An exposed β-strand edge surrounded by charged side chains poses an awkward chemical problem. A binder has to pair with the backbone while accommodating both acids and bases, and every polar group it covers gives up water that needs replacing. The target here is the acetyltransferase YpeA, possibly just one domain of it, and the binder is a 69-residue minibinder. All structures and outcomes below come from computation, and none has been measured in the lab.

Target sequence: MSKEYTIRVMTLEDYDEVYALWMGIHGFGIRSIDDSKEGVERFLKRNPTTSMVAVADGKIVGAILCGHDGRRGCLYHVCVHEDYRKNGIGKAMAVACMRALQKEKINKVSLIAFKSNELGNHFWKDAGWCFREDLNYYDFTLNEANITRFNQ

Starting binder: MNQVIFTMKNGEEVVVVYEGGTIEDKIRALKKALKDHKDKAAKKKVPDWHYEAIEKIEKEIEELEKQLQ

Predicted complex (target, then binder):
């Protein structure tokens, strides 16, 4: 496995490869509408410069969907191929997302991780992200057809 | 880890991360990044900054290859 990689902006042309990456990760949650090609296209049209992919050995080995609403940024679907982990790729992608957000005058970025994702939570703490135990998270389903399935 | 950052007119970046400390190591990594960008451009329409990235990477490779002569 190469330890060399390139971080660049994700575009819709990357979708099939990024989707294949998502499907190859045990326990990764895929939402039927949001993560469809059409759903990702909508996201990328609204946020054309802030999502990143990592390329190594001629293929996409990491991806982050990243966007903002003009006020706060957020990371979604942070992933690195199992065989390419612990090479700094996740951190490099996250830094690239944050630099892109800063260029758009965004002053804070957040993410949500399952408590059971011990590896992911250790990664974010080690990368200097702030754990916010003083907040509650609430969501509300607006479309029941947007079903989440978790990879086996 | 060593890196080269290319910044487009729009402020978008391509970050090439490589190992090794030689000019040859840097050129090798840049050629891989170049191939990725060219392959995408050949298959589908890409944003204008993508072509700008190709040009910047090509120029950097040329300058580095002169240093090996």
């Amino acid at each position: 496995m190469s330890k060399e990689y390139t971080i660049r902006v994700m575009t819709l042309e990357d979708y099939d490869e990024v989707y294949a990456l998502w499907m190859g990760i045990h326990g990764f949650g895929i939402r039927s509408i949001d993560d469809s090609k059409e759903g990702v296209e909508r996201f990328l049209k609204r946020n054309p410069t802030t999502s990143m992919v990592a390329v190594a050995d001629g293929k996409i080995v990491g991806a982050i969907l990243c966007g903002h609403d003009g006020r706060r940024g957020c990371l979604y679907h942070v992933c690195v191929h199992e065989d390419y982990r612990k090479n700094g790729i996740g951190k490099a992608m996250a830094v690239a997302c944050m630099r892109a957000l800063q260029k758009e005058k965004i002053n804070k970025v957040s993410l949500i991780a399952f408590k059971s994702n011990e590896l992911g939570n250790h990664f974010w703490k080690d990368a200097g992200w702030c754990f916010r135990e003083d907040l509650n998270y609430y969501d509300f389903t607006l479309n029941e057809a947007n079903i989440t399935r978790f990879n086996q | 880890m060593n890196q080269v950052i290319f910044t487009m007119k729009n402020g978008e970046e391509v970050v090439v991360v490589y190992e090794g400390g030689t000019i040859e190591d840097k050129i090798r990594a840049l050629k891989k990044a170049l191939k990725d960008h060219k392959d995408k451009a050949a298959k589908k329409k890409v944003p204008d900054w993508h072509y700008e990235a190709i040009e910047k990477i090509e120029k950097e490779i040329e300058e580095l290859e002169k240093q090996l002569q």

In the starting model, the binder's second strand pairs with the target strand carrying Y5 and I7, while its first helix lies over target E4, T6 and R8 and reaches D14. Each step makes one substitution in the incumbent, the best design so far.

## Step 1: K40Y

K40Y, in the binder's first helix, gives a far better predicted binder. The lysine forms a salt bridge with target D14 but also sits near the like charge of target R8. Tyrosine hydrogen-bonds to D14 and to the backbone of target E13, so the likely benefit is keeping a polar partner for the acid without repelling the arginine. The gain comes despite losses elsewhere, including the salt bridge from binder D36 to R8. This design becomes the incumbent.

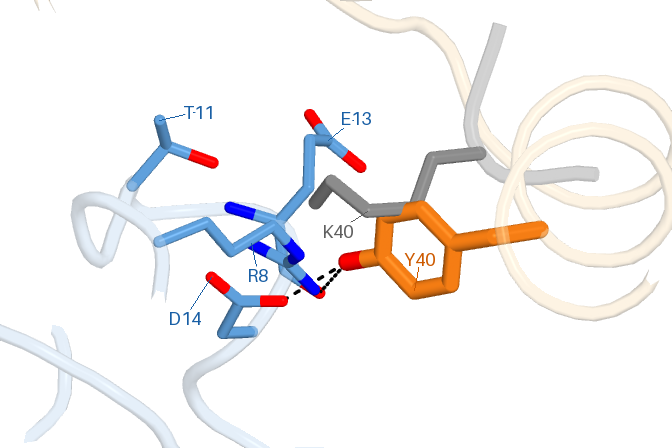
K40Y near target R8, T11, E13 and D14, with the old side chain in gray, the new one in orange and target residues in blue. Throughout, dashed lines are the polar contacts of just the one model drawn; the description keeps to bonds found in a majority of the models.

## Step 2: V15T

With V15T, in the pairing strand, the design ranks about the same. Threonine keeps valine's backbone hydrogen bonding to target I7 and adds side-chain contact with it. Both residues are β-branched and comfortable in a strand, which may be why the swap matters so little. The incumbent stays.

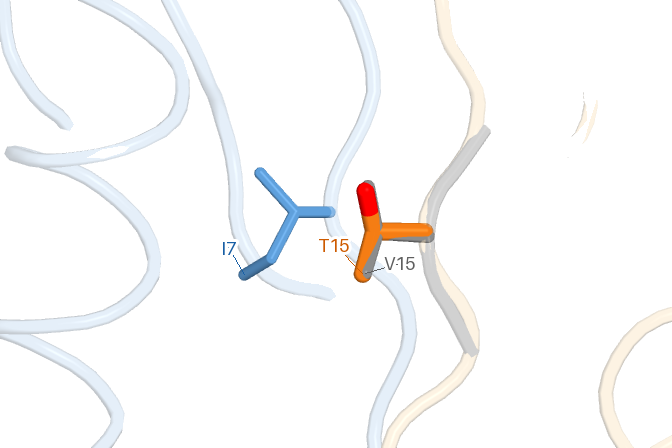
V15T beside target I7.

## Step 3: V17S

V17S, further along that strand, is predicted to bind worse. Serine retains both the backbone pairing and the contact with target Y5, although neighbouring binder Y18 loses touch with target E4. Serine offers an aromatic ring less nonpolar surface and favors strands less than valine does, either of which could account for the drop. Valine is kept.

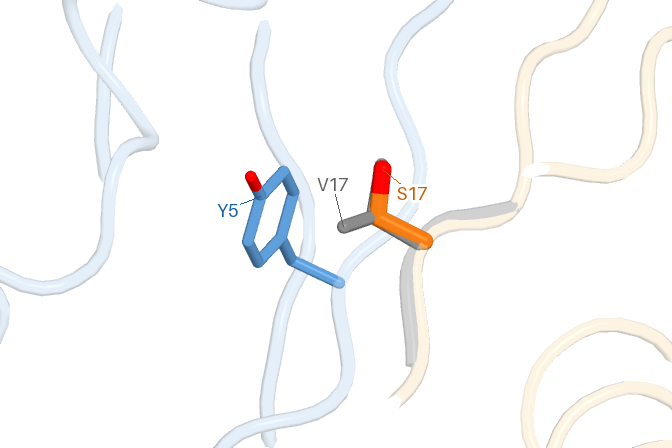
V17S beside target Y5.

## Step 4: A29M

A29M, in the first helix, leaves the ranking essentially unchanged. Alanine touches target E4, and the longer methionine reaches Y5 as well. Binder E19 regains a backbone hydrogen bond to E4 but comes close to its negative charge, and binder Y40 loses its bond to the target E13 backbone. Gains and losses may cancel, and the substitution is not retained.

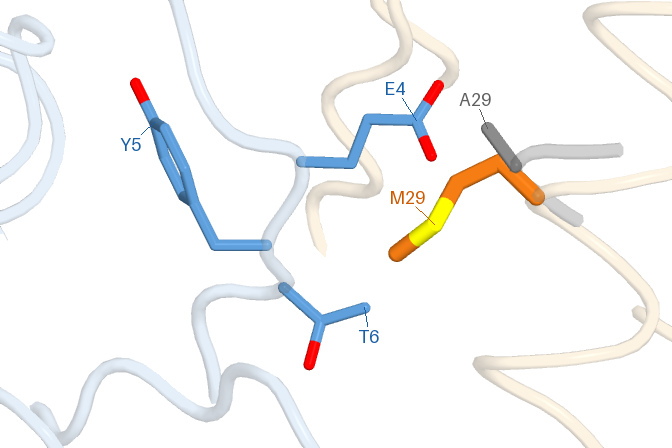
A29M with target E4, Y5 and T6.

## Step 5: A33L

One helical turn along, A33L makes a poorer predicted binder. Alanine only grazes target T6, whereas leucine rests against both Y5 and T6. However, binder K32 loses its salt bridge to target E4, binder A29 leaves that same residue, and binder D36 leaves target V55. The extra bulk plausibly shifts the helix, costing more than the new contacts return, so alanine stays.

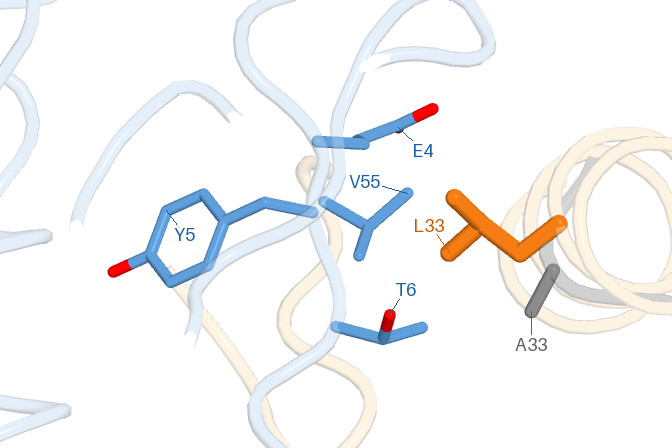
A33L with target E4, Y5, T6 and V55.

## Step 6: D36Y

The design ranks worse with D36Y, also in the first helix. Aspartate touches target V55 and hydrogen-bonds to the backbone of target G58. Tyrosine lies against both and hydrogen-bonds to target R8, but gives up the bond to G58. That bond, or a negative charge in the vicinity of R8, may be worth more than the ring, though the contacts do not settle it. The incumbent is unchanged.

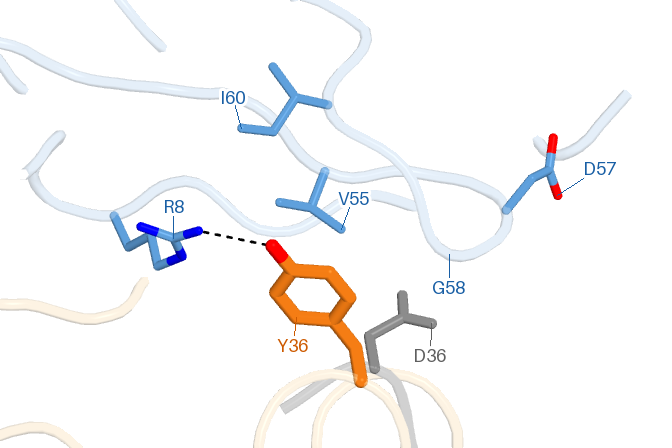
D36Y among target R8, V55, D57, G58 and I60.

## Step 7: A29R

A29R yields a poorer predicted binder. Arginine keeps alanine's contact with target E4, reaches Y5, and hydrogen-bonds to the Y5 backbone and to T6. Meanwhile binder K32 and Y18 let go of E4, and binder D36 lets go of target V55. Since methionine is tolerated here, length alone is an unlikely culprit. Fitting a charged group beside the basic binder residues R28 and K32 may be what disturbs the helix. Alanine remains.

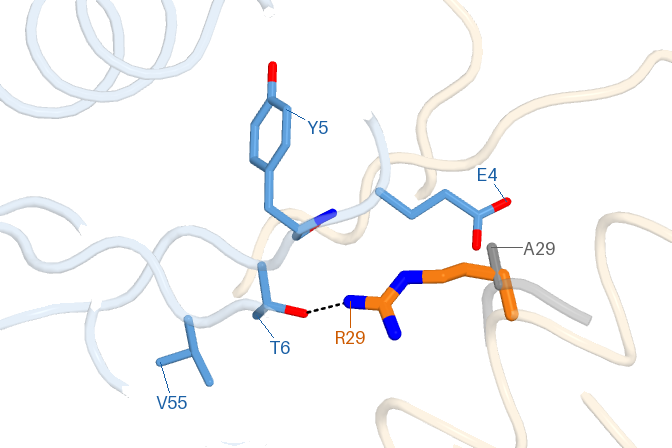
A29R with target E4, Y5, T6 and V55.

## Step 8: E12V

E12V, early in the pairing strand, is predicted to bind better. Glutamate lies against target V9 and T49 with no salt bridge to compensate for its charge. Valine touches the same residues, and a nonpolar, strand-favoring side chain probably suits them better.

The change may also act at a distance. Binder Y40 now lies against target R8 and D14 and hydrogen-bonds to T11, while losing its bond to the target E13 backbone. Binder G11 also loses a backbone hydrogen bond to target K103. The new incumbent carries K40Y and E12V.

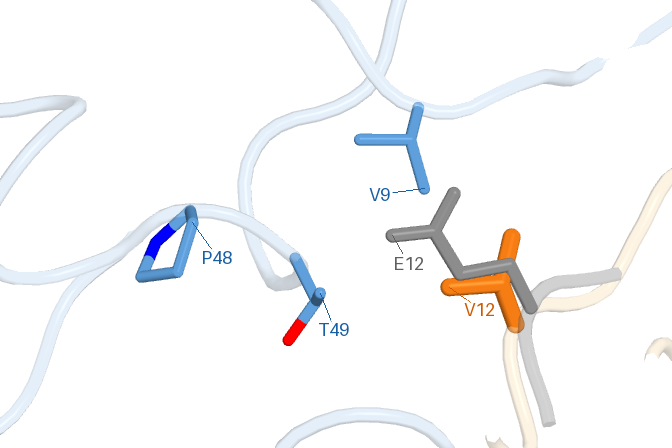
E12V beside target V9, P48 and T49.

## Step 9: Y18L

Y18L, in the pairing strand, makes no real difference to the ranking. Leucine touches target E4 just as tyrosine does, suggesting that this contact needs neither the ring nor its hydroxyl. The incumbent keeps tyrosine.

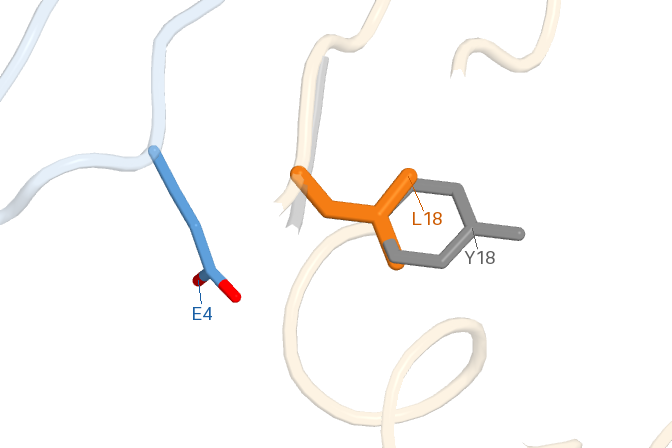
Y18L beside target E4.

## Step 10: E13K

E13K, in the same strand, produces a far poorer predicted binder. Binder E13 forms salt bridges with R99 and K103 on a target helix. Lysine loses these and merely brushes target I7 and R8, presumably turned away by the positive charges. The disruption spreads, as binder V15 loses side-chain contact with I7 and binder Y40 trades its contacts with R8 and T11 for bonds to the target backbone. Glutamate stays.

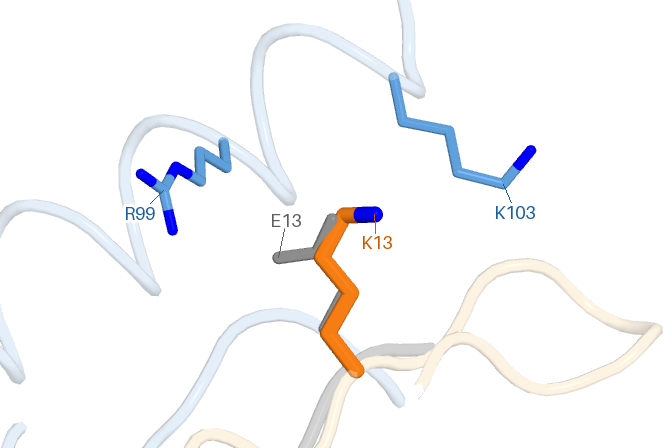
Binder substitution E13K with target R99 and K103.

## Step 11: Y40K

Restoring the original lysine with Y40K ranks worse. Tyrosine lies against target R8, E13 and D14 and hydrogen-bonds to T11 and D14. Lysine makes salt bridges with target D14 and E17, and binder D36 recovers its bridge to R8, yet the lysine again puts a positive charge next to that arginine. As in step 1, a neutral ring with a hydroxyl seems to suit this mixed patch better than extra ion pairs do. Tyrosine is retained.

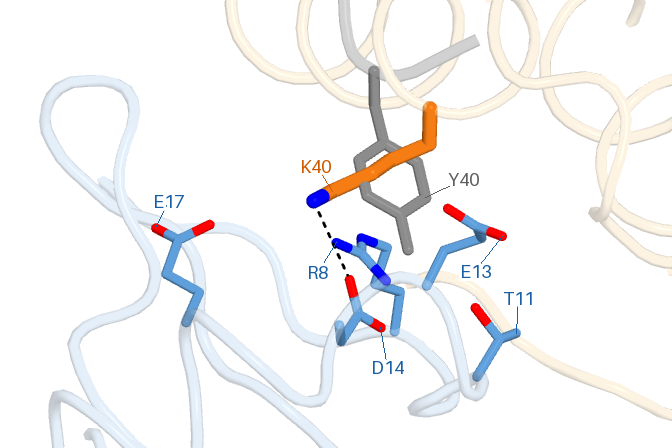
Y40K among target R8, T11, E13, D14 and E17.

## Step 12: E19N

E19N, in the loop after the pairing strand, is predicted to bind about as well as the incumbent. The backbone hydrogen bond to target E4, present again in the incumbent, survives, while the side-chain contact moves from target K3 to E4. The negative charge appears dispensable, but removing it gains nothing, so E19 stays.

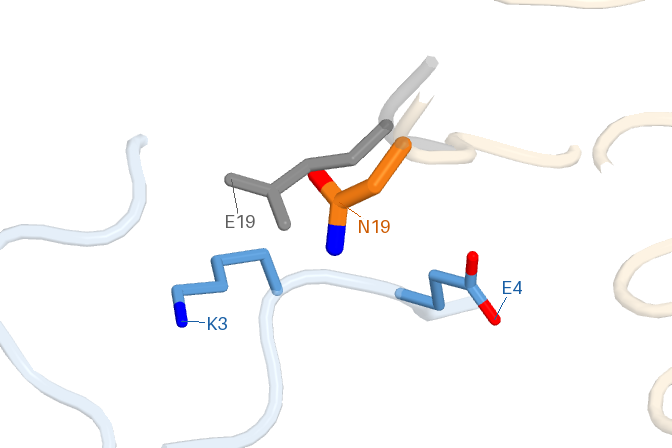
E19N beside target K3 and E4.

## Step 13: V15M

V15M ranks level with the incumbent. Methionine, like valine, pairs with the backbone of target I7 and touches its side chain. The added length finds no new partner, and valine is kept.

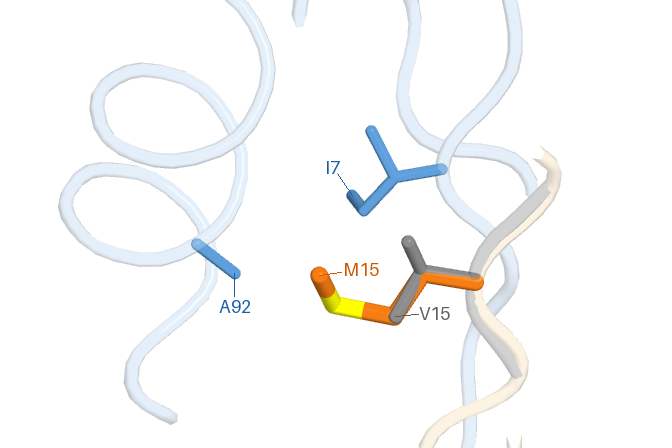
V15M with target I7 and A92.

## Step 14: E13Y

With E13Y, the binder is predicted to bind worse. Tyrosine rests against target R99 but cannot replace glutamate's salt bridges to R99 and K103. A neutral residue here carries a plain penalty and a positive one a large penalty, the order expected if charge complementarity is what counts. The incumbent stands.

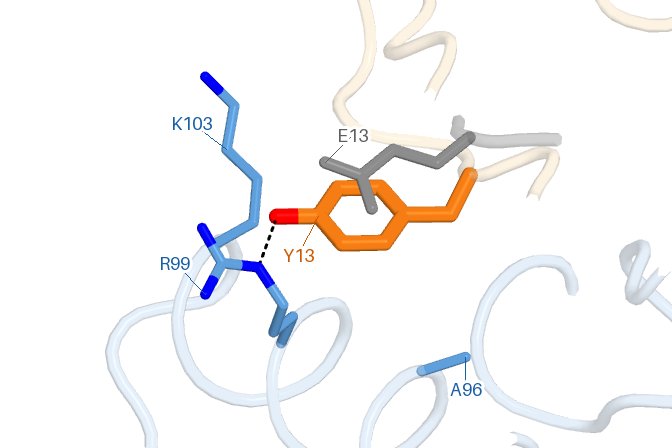
Binder substitution E13Y with target A96, R99 and K103.

## Step 15: V15T

Tried again, now alongside E12V, V15T still ranks about the same. Backbone pairing with target I7 persists, but this time threonine loses the side-chain contact that valine makes. That contact comes and goes without moving the ranking, which points to the backbone as this position's main contribution. Valine remains.

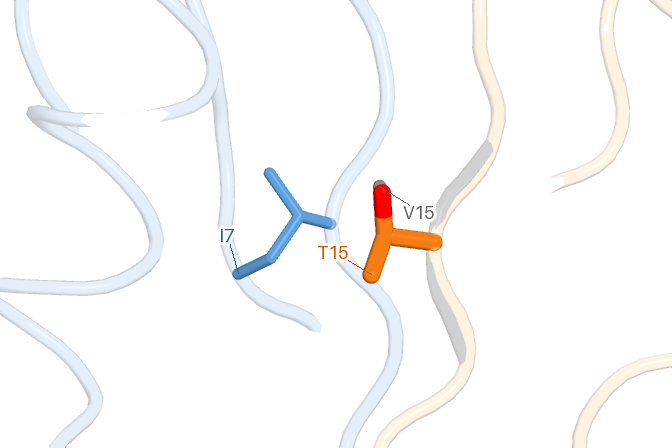
V15T next to target I7.

## Step 16: V17Y

V17Y is neither a better nor a poorer predicted binder. Tyrosine preserves valine's pairing and contact with target Y5 and extends to target I7 and A92, while binder V15 loses its side-chain contact with I7. The ring may simply take over surface that was already partly covered. Taken with V17S, this suggests that the position needs some nonpolar bulk but gains little beyond valine. The substitution is not adopted.

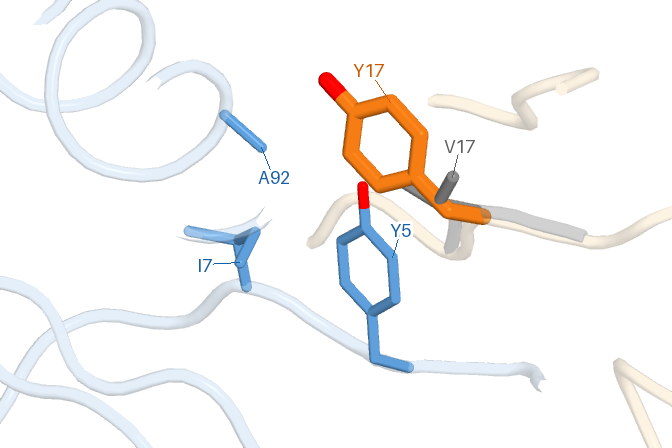
V17Y with target Y5, I7 and A92.

## The resulting design

The best design overall is the incumbent from step 8, carrying K40Y and E12V. It ranks far better than the starting binder, and its interface is predicted with confidence.

Final binder: MNQVIFTMKNGVEVVVVYEGGTIEDKIRALKKALKDHKDYAAKKKVPDWHYEAIEKIEKEIEELEKQLQ

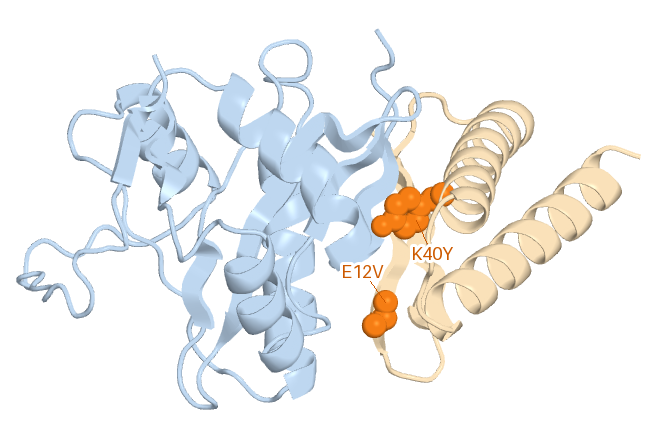
The whole final complex, with the target in pale blue, the binder in pale orange and the side chains that differ from the start as orange spheres.

## What this target wants

The predictions favor a binder strand that pairs with target I7 and Y5 through positions 15 and 17. Position 15 accepts valine, threonine or methionine, while position 17 does as well with tyrosine as with valine and worse with serine. Side-chain preferences are clearest at an acid in position 13 facing target R99 and K103, a small nonpolar residue in position 12 against target V9 and T49, and tyrosine in position 40, where a neutral hydrogen bonder can serve target T11 and D14 while lying beside R8.

Along the rest of the first helix, the models favor leaving alanine at 33 and aspartate at 36, with alanine or methionine at 29. Binder positions 18 and 19 look forgiving on the little evidence available. The things to avoid are positive charge at binder positions 13, 29 and 40, any loss of the acid at 13, and added helix bulk that makes new contacts at the expense of existing ones.